# Fitting a helical minibinder to a DUF2935 protein

A tryptophan sits beside a phenylalanine at one end of the binding site on our target, a DUF2935 domain-containing protein from Bacillales. From this aromatic pair, the site runs along helices that mix acidic side chains with histidines and small hydrophobic patches, out to a short loop. Facing it is an 81-residue minibinder with four helices.

Target sequence: MLFAYGPYQDLRTLDEMRFWKQQEEEHIDVIKELVKDLEPQFVEALDAWKESFTLVLNRITRDIETYIRMNGKSTPAMHQHVMEMARFSLEQSERFLQFLHQMRTTSKAIKGKPTLLTVIDHIARESEYFIGVLQVLKQ

Starting binder sequence: MEDLSSEEAEELLKELMEEIDKAYKKFSNEEEIVKYLFKFLKKKYPRISKDFMIKLLIFALRMAGFGPEDVRKIKKLFEEN

A model of the two together, with the target as the first chain:
Amino acid sequence: MLFAYGPYQDLRTLDEMRFWKQQEEEHIDVIKELVKDLEPQFVEALDAWKESFTLVLNRITRDIETYIRMNGKSTPAMHQHVMEMARFSLEQSERFLQFLHQMRTTSKAIKGKPTLLTVIDHIARESEYFIGVLQVLKQ
Amino acid sequence: MEDLSSEEAEELLKELMEEIDKAYKKFSNEEEIVKYLFKFLKKKYPRISKDFMIKLLIFALRMAGFGPEDVRKIKKLFEEN
């Protein structure tokens, strides 16, 4: 293919996506448990984000299992699939960052509370870190 | 952790960050560090689920500046115990 990865590059990409999608999924529970009296519309949105992260995480896990059964031998079709998953995962994290910004700036439960603002900002930085890692792996 | 007020949740996170620092100064073995931090959390909040305790601890370690690879290793220890 155009930019040949070593025999394990697609597996590395999948493994990074799995780790960070699991972190993003777990961050939903951290927010819900630490931010008391969060508005119902934000609780509902967080539940939808958790479901969305879980679906992606399940797909990544199945792809890893397939890759392992193929002894790490990536085909052009498998490589294209991994890159499509990476693009989707990156775009999902970008949308999540927009949501976190909206929630941070509009939630009465969060506004003006430095420790909670720090929690949300840290979660955002974690998703930003993942986006950066994934952009490098795509190159 | 429905029993925590906003102020109690904030204090828990601060205390956990301090306990992480103490644990890594006191112990050189990650298994001992994990046991110490589990004991701390269970003592503070006896009804905390193991699942959430793991999530909260992983979150706090990253906040404390531990790298992703350190966290990956510790996460495996939590899942094995």
């Amino acid at each position: 293919m155009l930019f040949a990865y070593g025999p394990y590059q697609d597996l590395r990409t999948l493994d990074e996506m799995r780790f960070w999608k699991q972190q993003e999924e777990e961050h939903i529970d951290v927010i819900k448990e630490l931010v008391k009296d969060l508005e119902p519309q934000f609780v509902e949105a967080l539940d939808a984000w958790k479901e969305s992260f879980t679906l992606v995480l399940n797909r990544i896990t199945r792809d890893i299992e397939t890759y392992i059964r193929m002894n790490g031998k990536s085909t052009p079709a498998m490589h294209q699939h991994v890159m499509e998953m990476a693009r989707f995962s990156l775009e999902q994290s970008e949308r999540f960052l927009q949501f976190l910004h909206q929630m941070r700036t509009t939630s009465k439960a969060i506004k003006g509370k430095p420790t909670l603002l720090t929690v949300i900002d840290h979660i955002a930085r974690e998703s930003e870190y993942f986006i950066g890692v994934l952009q490098v792996l795509k190159q | 952790m429905e029993d925590l007020s906003s102020e109690e949740a904030e204090e828990l996170l601060k205390e956990l960050m301090e306990e992480i620092d103490k644990a890594y100064k006191k112990f050189s073995n990650e298994e001992e560090i994990v046991k110490y931090l589990f004991k701390f959390l269970k003592k503070k909040y006896p009804r905390i689920s193991k699942d959430f305790m793991i999530k909260l601890l992983i979150f706090a370690l990253r906040m404390a500046g531990f790298g992703p690879e350190d966290v990956r290793k510790i996460k495996k220890l939590f899942e094995e115990n």

Every structure and change in binding described here is a computational prediction, not a measurement. Each mutant carries one or more swaps and is compared with the incumbent, the best design so far.

## The binder's periphery and N-terminal end

I54Y is predicted to be neutral. Position 54 lies on binder helix 3, and neither the isoleucine nor the tyrosine keeps a steady contact with the target in this comparison. The neighbouring binder residue K55 picks up some packing against target D29, to no evident benefit, and the starting design remains the incumbent.

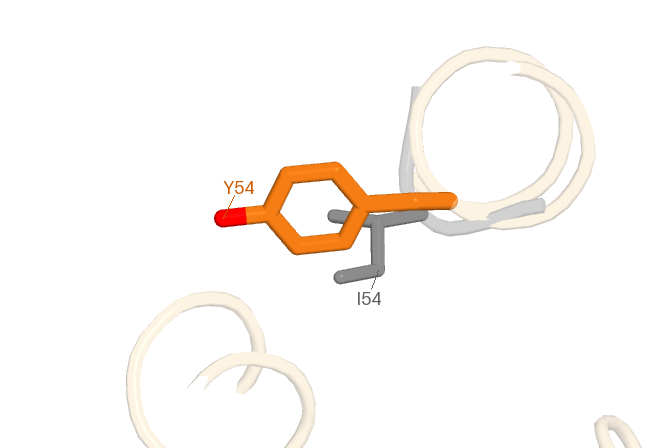
I54Y, with the old side chain in gray and the new one in orange; target residues, blue in the close-ups, are too distant to be drawn here. The close-ups each come from a single predicted structure, whose polar contacts are dashed; the description keeps to bonds found in a majority of the models.

With E2A, predicted affinity is essentially unchanged. The glutamate, in the binder's N-terminal loop, has no regular partner on the target, and the alanine only brushes target K36. Little is lost or gained, and the swap is not kept.

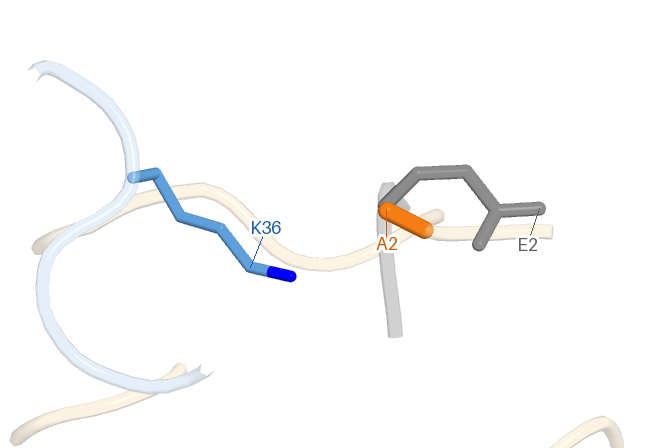
The binder's E2A swap beside target K36.

S6K is also expected to bind about as well as the incumbent. The serine on binder helix 1 only grazes target K36, whereas the longer lysine forms a salt bridge with target D37. It also comes near the positive charge of target K113, so attraction and repulsion may cancel. The serine stays.

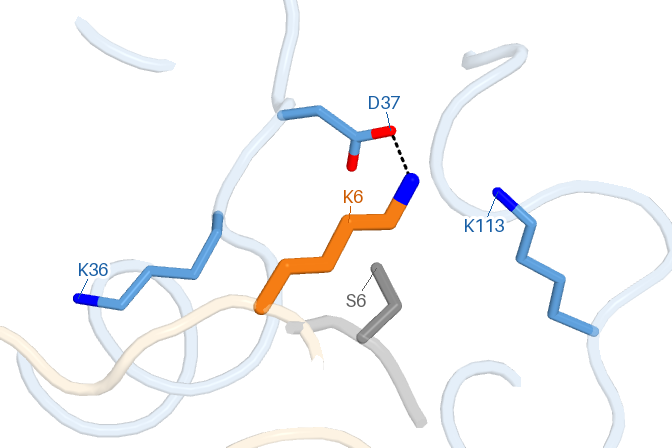
S6K with target residues K36, D37 and K113.

The F38K mutant is predicted to bind worse and is dropped. Neither side chain at this position on binder helix 2 engages the target steadily, so the contacts do not explain the loss. One possibility is that a charge in place of an aromatic ring unsettles the binder's own fold.

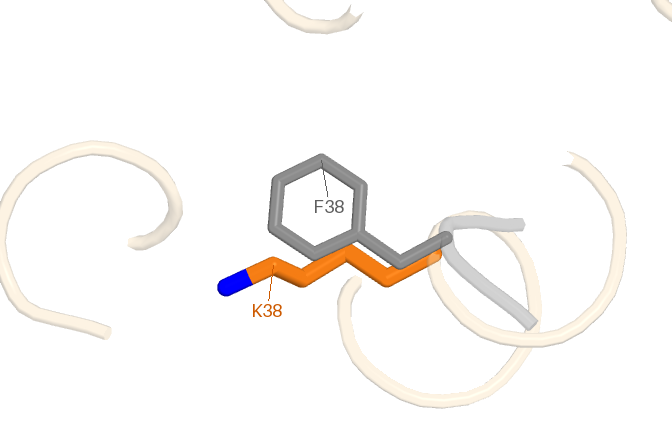
F38K on the binder, with no target residue near enough to show.

## Along helix 3

F52S is expected to make a much weaker binder. The phenylalanine on binder helix 3 rests against target V30 and E33, and the serine holds neither contact. A small polar group cannot cover valine and the carbon stem of glutamate as a ring can, which probably accounts for the loss. A new contact between binder M1 and target E33 does not compensate, and F52 is retained.

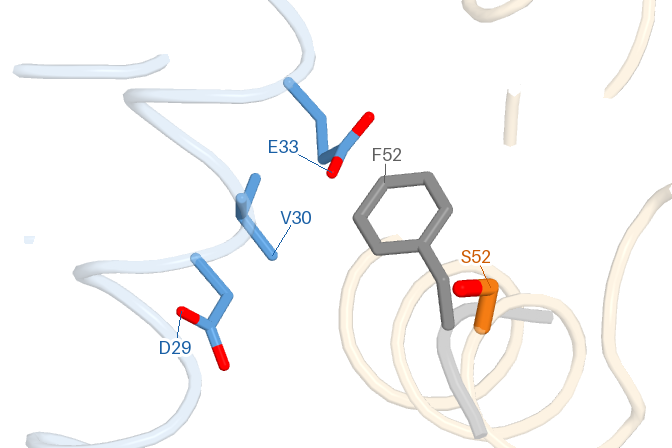
F52S opposite target D29, V30 and E33.

Predicted affinity is also far lower with R62F. Further along helix 3, the arginine lies against target E126 and forms a salt bridge with it. Phenylalanine still touches E126 and adds packing against the target's aromatic pair, F19 and W20, but it cannot pair with a charge. The salt bridge appears to be worth more than the added aromatic contact, so the incumbent stands.

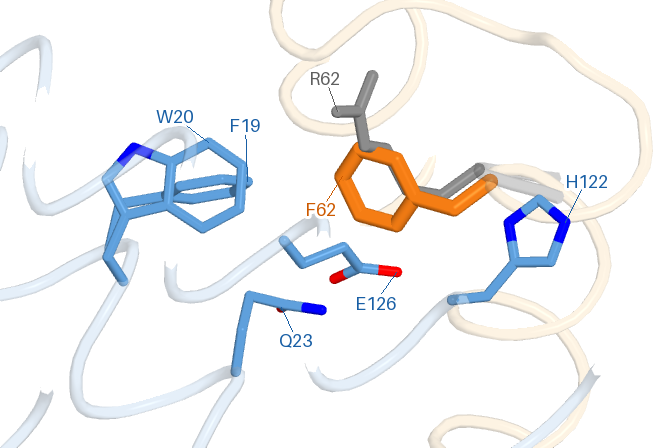
R62F among target F19, W20, Q23, H122 and E126.

## Helix 1 and the target's leucines

E10Q is predicted to be beneficial. The glutamate on binder helix 1 touches target T115 and hydrogen-bonds to it. Glutamine instead bonds to the backbone of target L34 and nestles against L34 and L116, while binder M1 gains contacts with target K32, E33 and K36.

An amide can donate a hydrogen bond to a backbone carbonyl, which a charged carboxylate cannot, and it is easier to bury beside leucines. Either property could explain the gain. This mutant becomes the incumbent, and Q10 is carried forward.

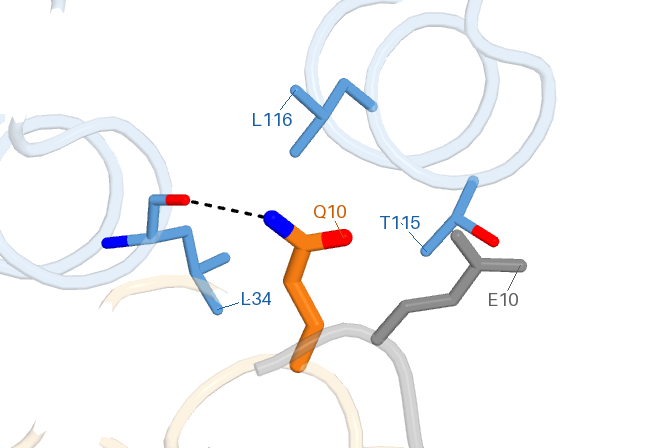
E10Q near target L34, T115 and L116.

## Helices 3 and 4 on the acidic face

The triple mutant L13M/P68N/K75N is predicted to bind far worse. On helix 1, methionine sits against target L34, T115 and V119, where leucine made only glancing contact. On helix 4, replacing P68 trades packing against target W20 and Y129 for contact with F19. Replacing K75 removes a hydrogen bond to target Q23 and a salt bridge with E26.

The binder's N-terminus shifts too, with M1 losing its packing and D3 pairing with target K36. The helix 4 losses are plausible culprits, but the three swaps cannot be separated here, and none is kept.

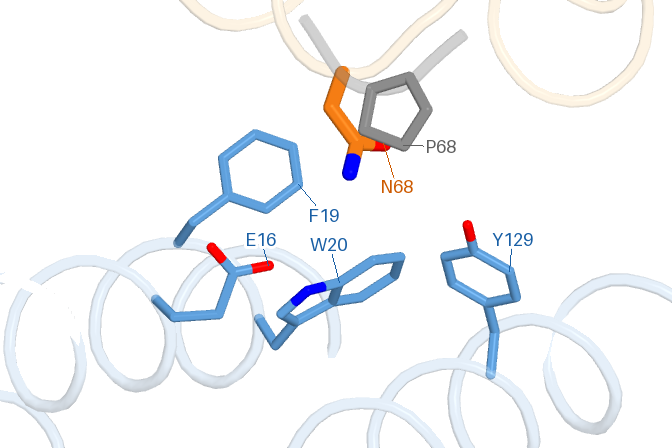
P68N with target E16, F19, W20 and Y129.

K55I/R62F/E80K is predicted to be strongly deleterious and is discarded. The mutant cannot be placed reliably on the target, so its new contacts are unknown. In the incumbent, binder K55 and R62 form salt bridges with target D29 and E126 respectively, while E80 on helix 4 has no steady partner. R62F was costly on its own and may account for much of this result.

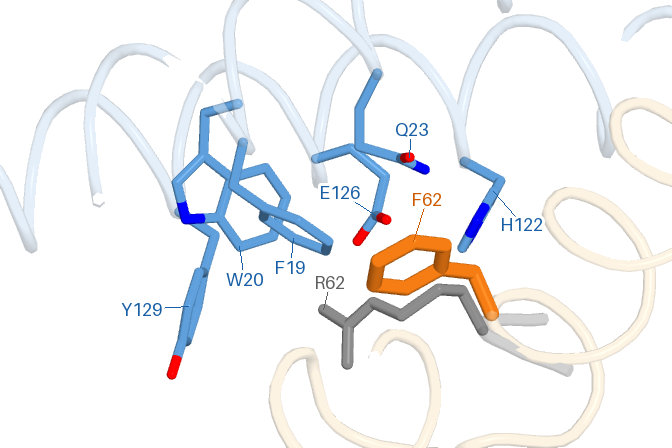
R62F, with the mutant laid onto the incumbent's pose, near target residues including F19, W20 and E126.

K75S on its own lowers predicted affinity. The lysine reaches from helix 4 to hydrogen-bond with target Q23 and pair with E26, while the short, neutral serine makes no lasting contact. Binder M1 and E2 also lose some of their hold on the target. Together with the mutant containing K75N, this suggests that the position needs reach and positive charge. The lysine stays.

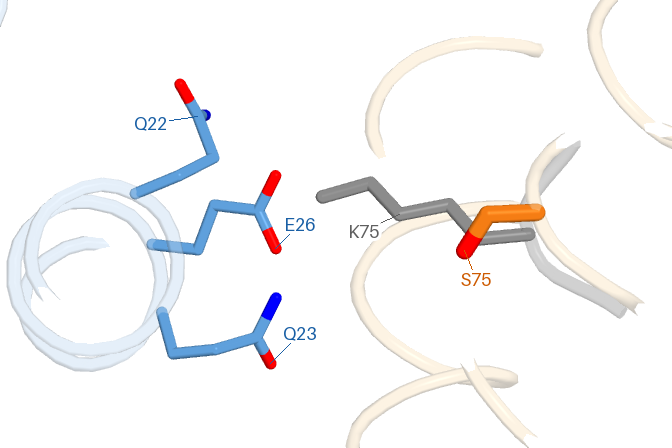
K75S facing target Q22, Q23 and E26.

## The central pocket

F59L leaves predicted affinity about where it was. The phenylalanine on binder helix 3 fills a pocket lined by target H27, V30, V119, H122 and I123, and leucine only skims the same residues. Elsewhere, binder F52 gains contact with target V30 and binder M63 with target V119, while Q10 loses its packing against target L34. A smaller hydrophobic side chain seems tolerable, perhaps because its neighbours take up the slack. With no gain, the incumbent keeps F59.

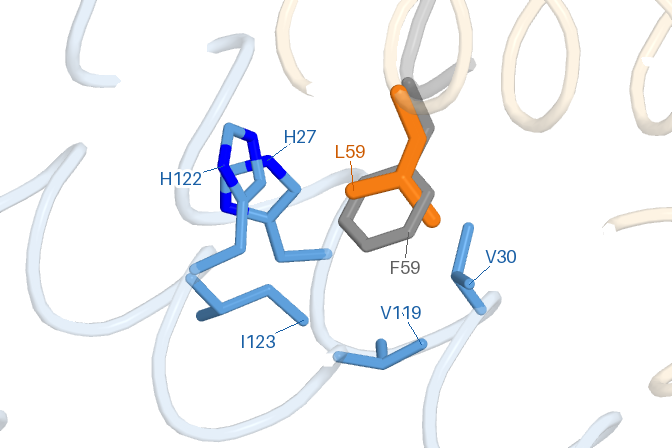
F59L surrounded by target H27, V30, V119, H122 and I123.

## The N-terminal loop, with helices 1 and 3

L4K is expected to be a weaker binder. In the incumbent, this binder loop residue makes a backbone hydrogen bond with target K36. The lysine hardly reaches K36, and binder M1 and E2 lose contacts as well. A backbone bond needs no particular side chain, so the new positive charge may be displacing the loop from the target's lysine. The swap is set aside.

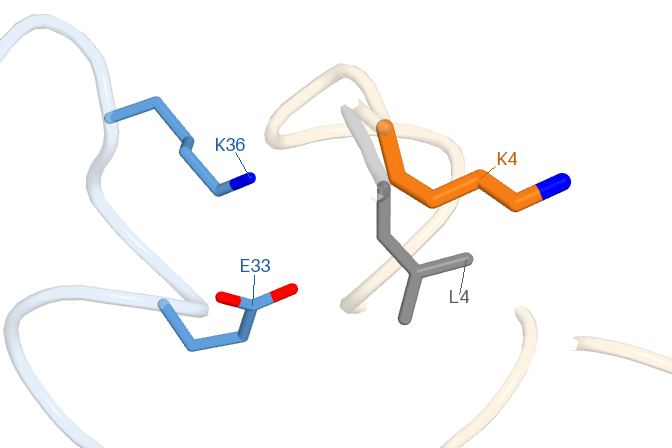
L4K next to target E33 and K36.

For S5R/Q10I/R62I, predicted affinity falls sharply. No dependable bound structure emerges, leaving only the old contacts to reason from. Binder S5, in the loop, merely grazes target E33. The isoleucines, however, can reproduce neither the side-chain hydrogen bond from Q10 to target L34 nor the salt bridge from R62 to target E126. Either loss could matter, and all three swaps are dropped.

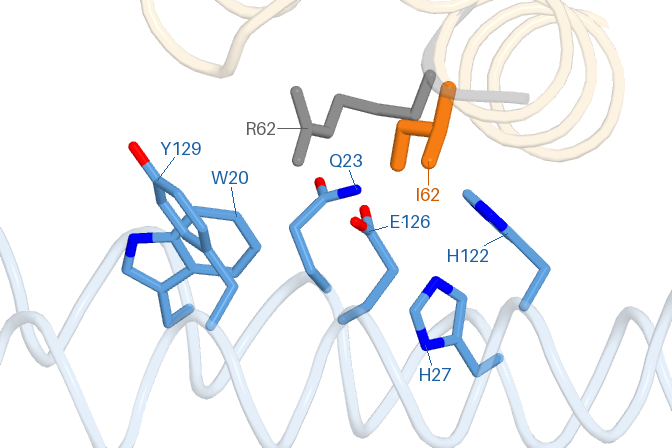
R62I, with the mutant superimposed on the incumbent's pose, near target residues including W20, H122 and E126.

E2K/K14I/R62F is likewise predicted to bind much worse. Binder E2, which in this incumbent makes backbone hydrogen bonds with target E33 and K36, gives way to a lysine with no stable contact, and M1 loses its packing. On helix 1, K14I removes a hydrogen bond to target T115. F62 again meets target F19 and W20 at the cost of the E126 salt bridge. The result fits that of R62F alone, though the other swaps may contribute, and the incumbent is unchanged.

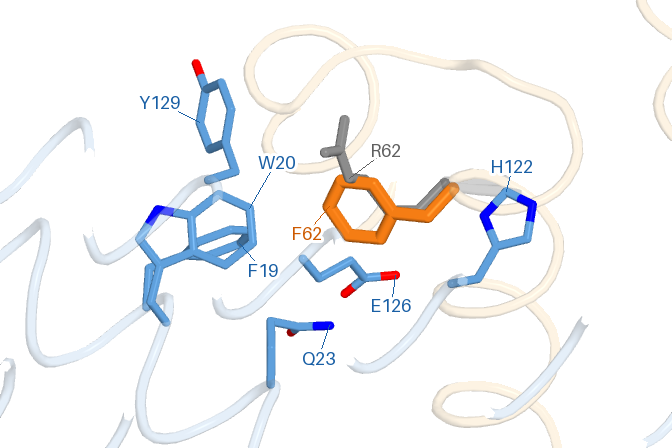
R62F with target F19, W20, Q23, H122, E126 and Y129.

## The pocket and its acidic rim

F59R is predicted to be highly deleterious and is not kept. The mutant has no trustworthy placement on the target, so the explanation rests on the pocket that phenylalanine occupies. Arginine would bring a charge among target V30, V119 and I123, which offer nothing to replace the water it must shed. Since leucine is tolerated, hydrophobic character seems to matter more here than an aromatic ring.

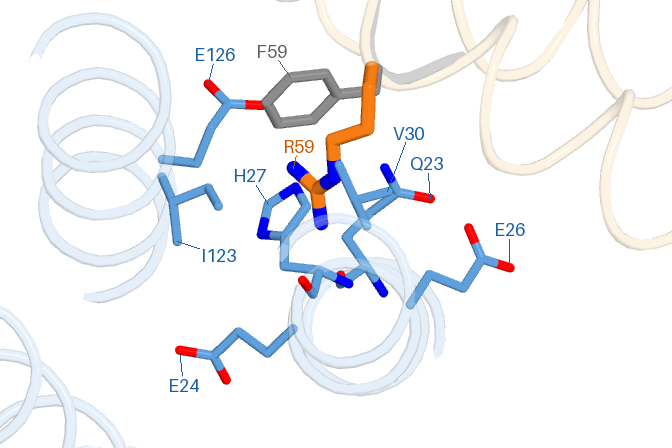
F59R, with the mutant overlaid on the incumbent's pose, among target residues including H27, V30 and I123.

With K55N, the design is predicted to bind worse. The lysine on helix 3 lies along target E26 and forms a salt bridge with D29, although it is also near the like charge of target K50. Asparagine keeps only the E26 contact, and binder M1 and E2 lose some of theirs. It probably gives up the salt bridge without offering enough in return, and the swap is dropped.

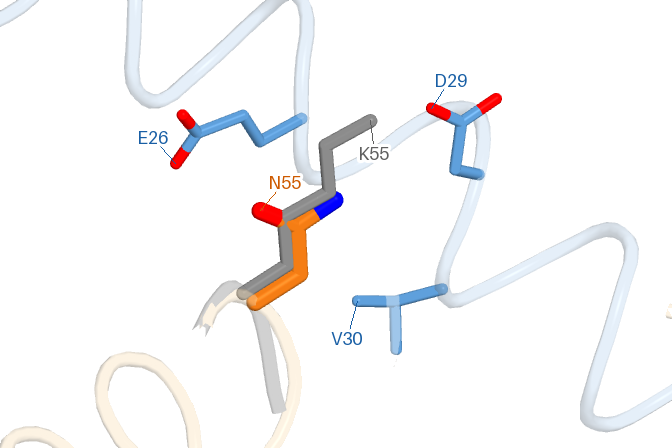
K55N beside target E26, D29 and V30.

K55S/I58F/K75L is expected to be a far weaker binder. Serine 55 touches and hydrogen-bonds to target E26 but loses the salt bridge with D29. Also on helix 3, phenylalanine 58 leans on target F19 and Q23, where isoleucine only brushed Q23. Leucine 75 abandons the lysine's bonds to target Q23 and E26, and the binder's N-terminus again sheds contacts. New aromatic packing apparently cannot offset the lost charge pairs, though no single swap can be blamed. None is carried forward.

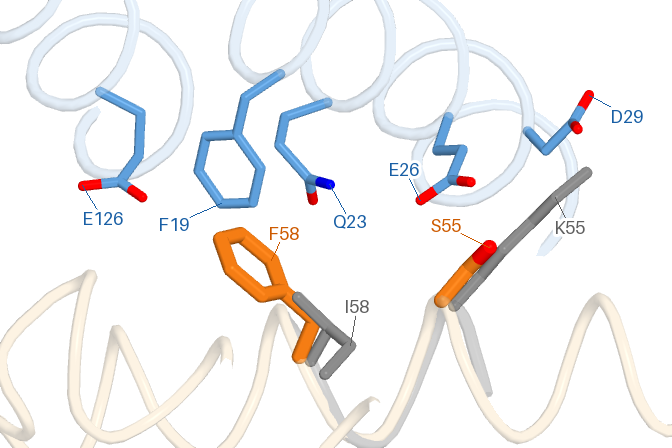
K55S and I58F with target F19, Q23, E26, D29 and E126.

Predicted affinity is higher for K14I/I54Y/K55L, which becomes the incumbent. Leucine 55 gives up the salt bridge but spreads across target E26, D29 and V30, and it puts no positive charge near target K50. Tyrosine 54 hydrogen-bonds to target E26, where isoleucine had no steady contact, and binder K75 gains a hydrogen bond to target Q22. Against that, isoleucine 14 loses the bond to target T115, binder A9 leaves target L34, and binder P68 leaves target Y129.

Unlike asparagine, leucine may repay the lost salt bridge with nonpolar packing. I54Y was neutral alone, so its new bond may depend on its changed neighbour. These remain inferences, and the credit belongs to the three swaps together.

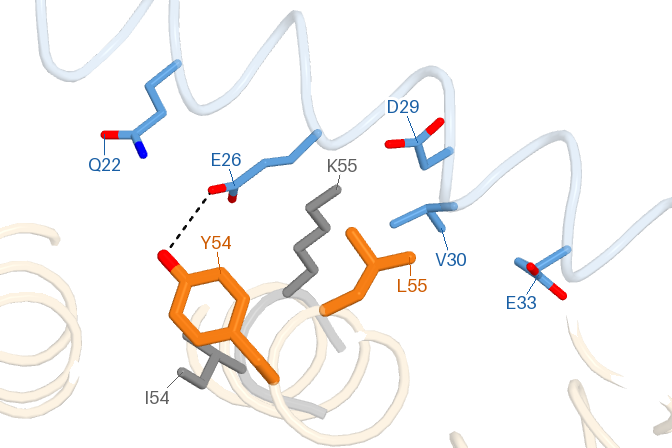
K55L and I54Y with target Q22, E26, D29, V30 and E33.

## The whole interface

The best design overall is E10Q/K14I/I54Y/K55L. It is predicted to bind far better than the starting design, and its interface is modelled with confidence.

Final binder sequence: MEDLSSEEAQELLIELMEEIDKAYKKFSNEEEIVKYLFKFLKKKYPRISKDFMYLLLIFALRMAGFGPEDVRKIKKLFEEN

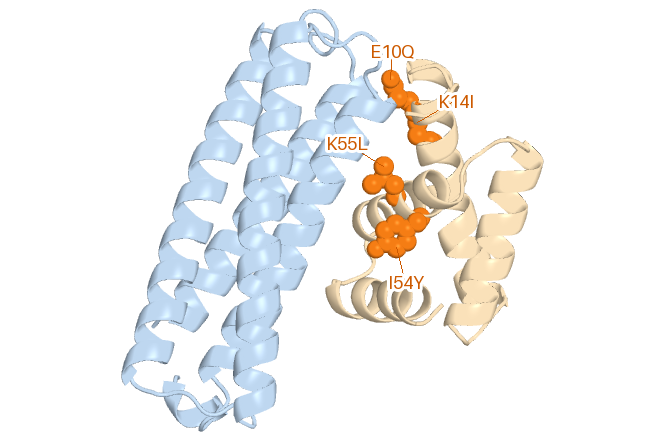
The final complex, with the target in pale blue, the binder in pale orange and the side chains that differ from the start as orange spheres.

The predictions favor a binder with a hydrophobic centre on helix 3. Position 52 does much better with phenylalanine than with serine, and position 59 needs a nonpolar side chain, phenylalanine or leucine, for the pocket around target V30, V119 and I123. Beside that centre, they favor long, positive side chains facing the target's acids: R62 for E126 and K75 for E26. Binder R72 pairs similarly with target D15 and E16, though no mutant tests it.

At the edges, the predictions favor a neutral hydrogen-bond donor, glutamine, at binder position 10 beside target L34. They also favor leucine at 55 with tyrosine at 54, a pairing supported only in combination with K14I. The swaps to avoid are those that put a charge in the pocket, shrink position 55 or 75 to a small polar residue, introduce lysine at binder position 4 or 38, or trade the salt bridge of R62 for aromatic contact with target F19 and W20.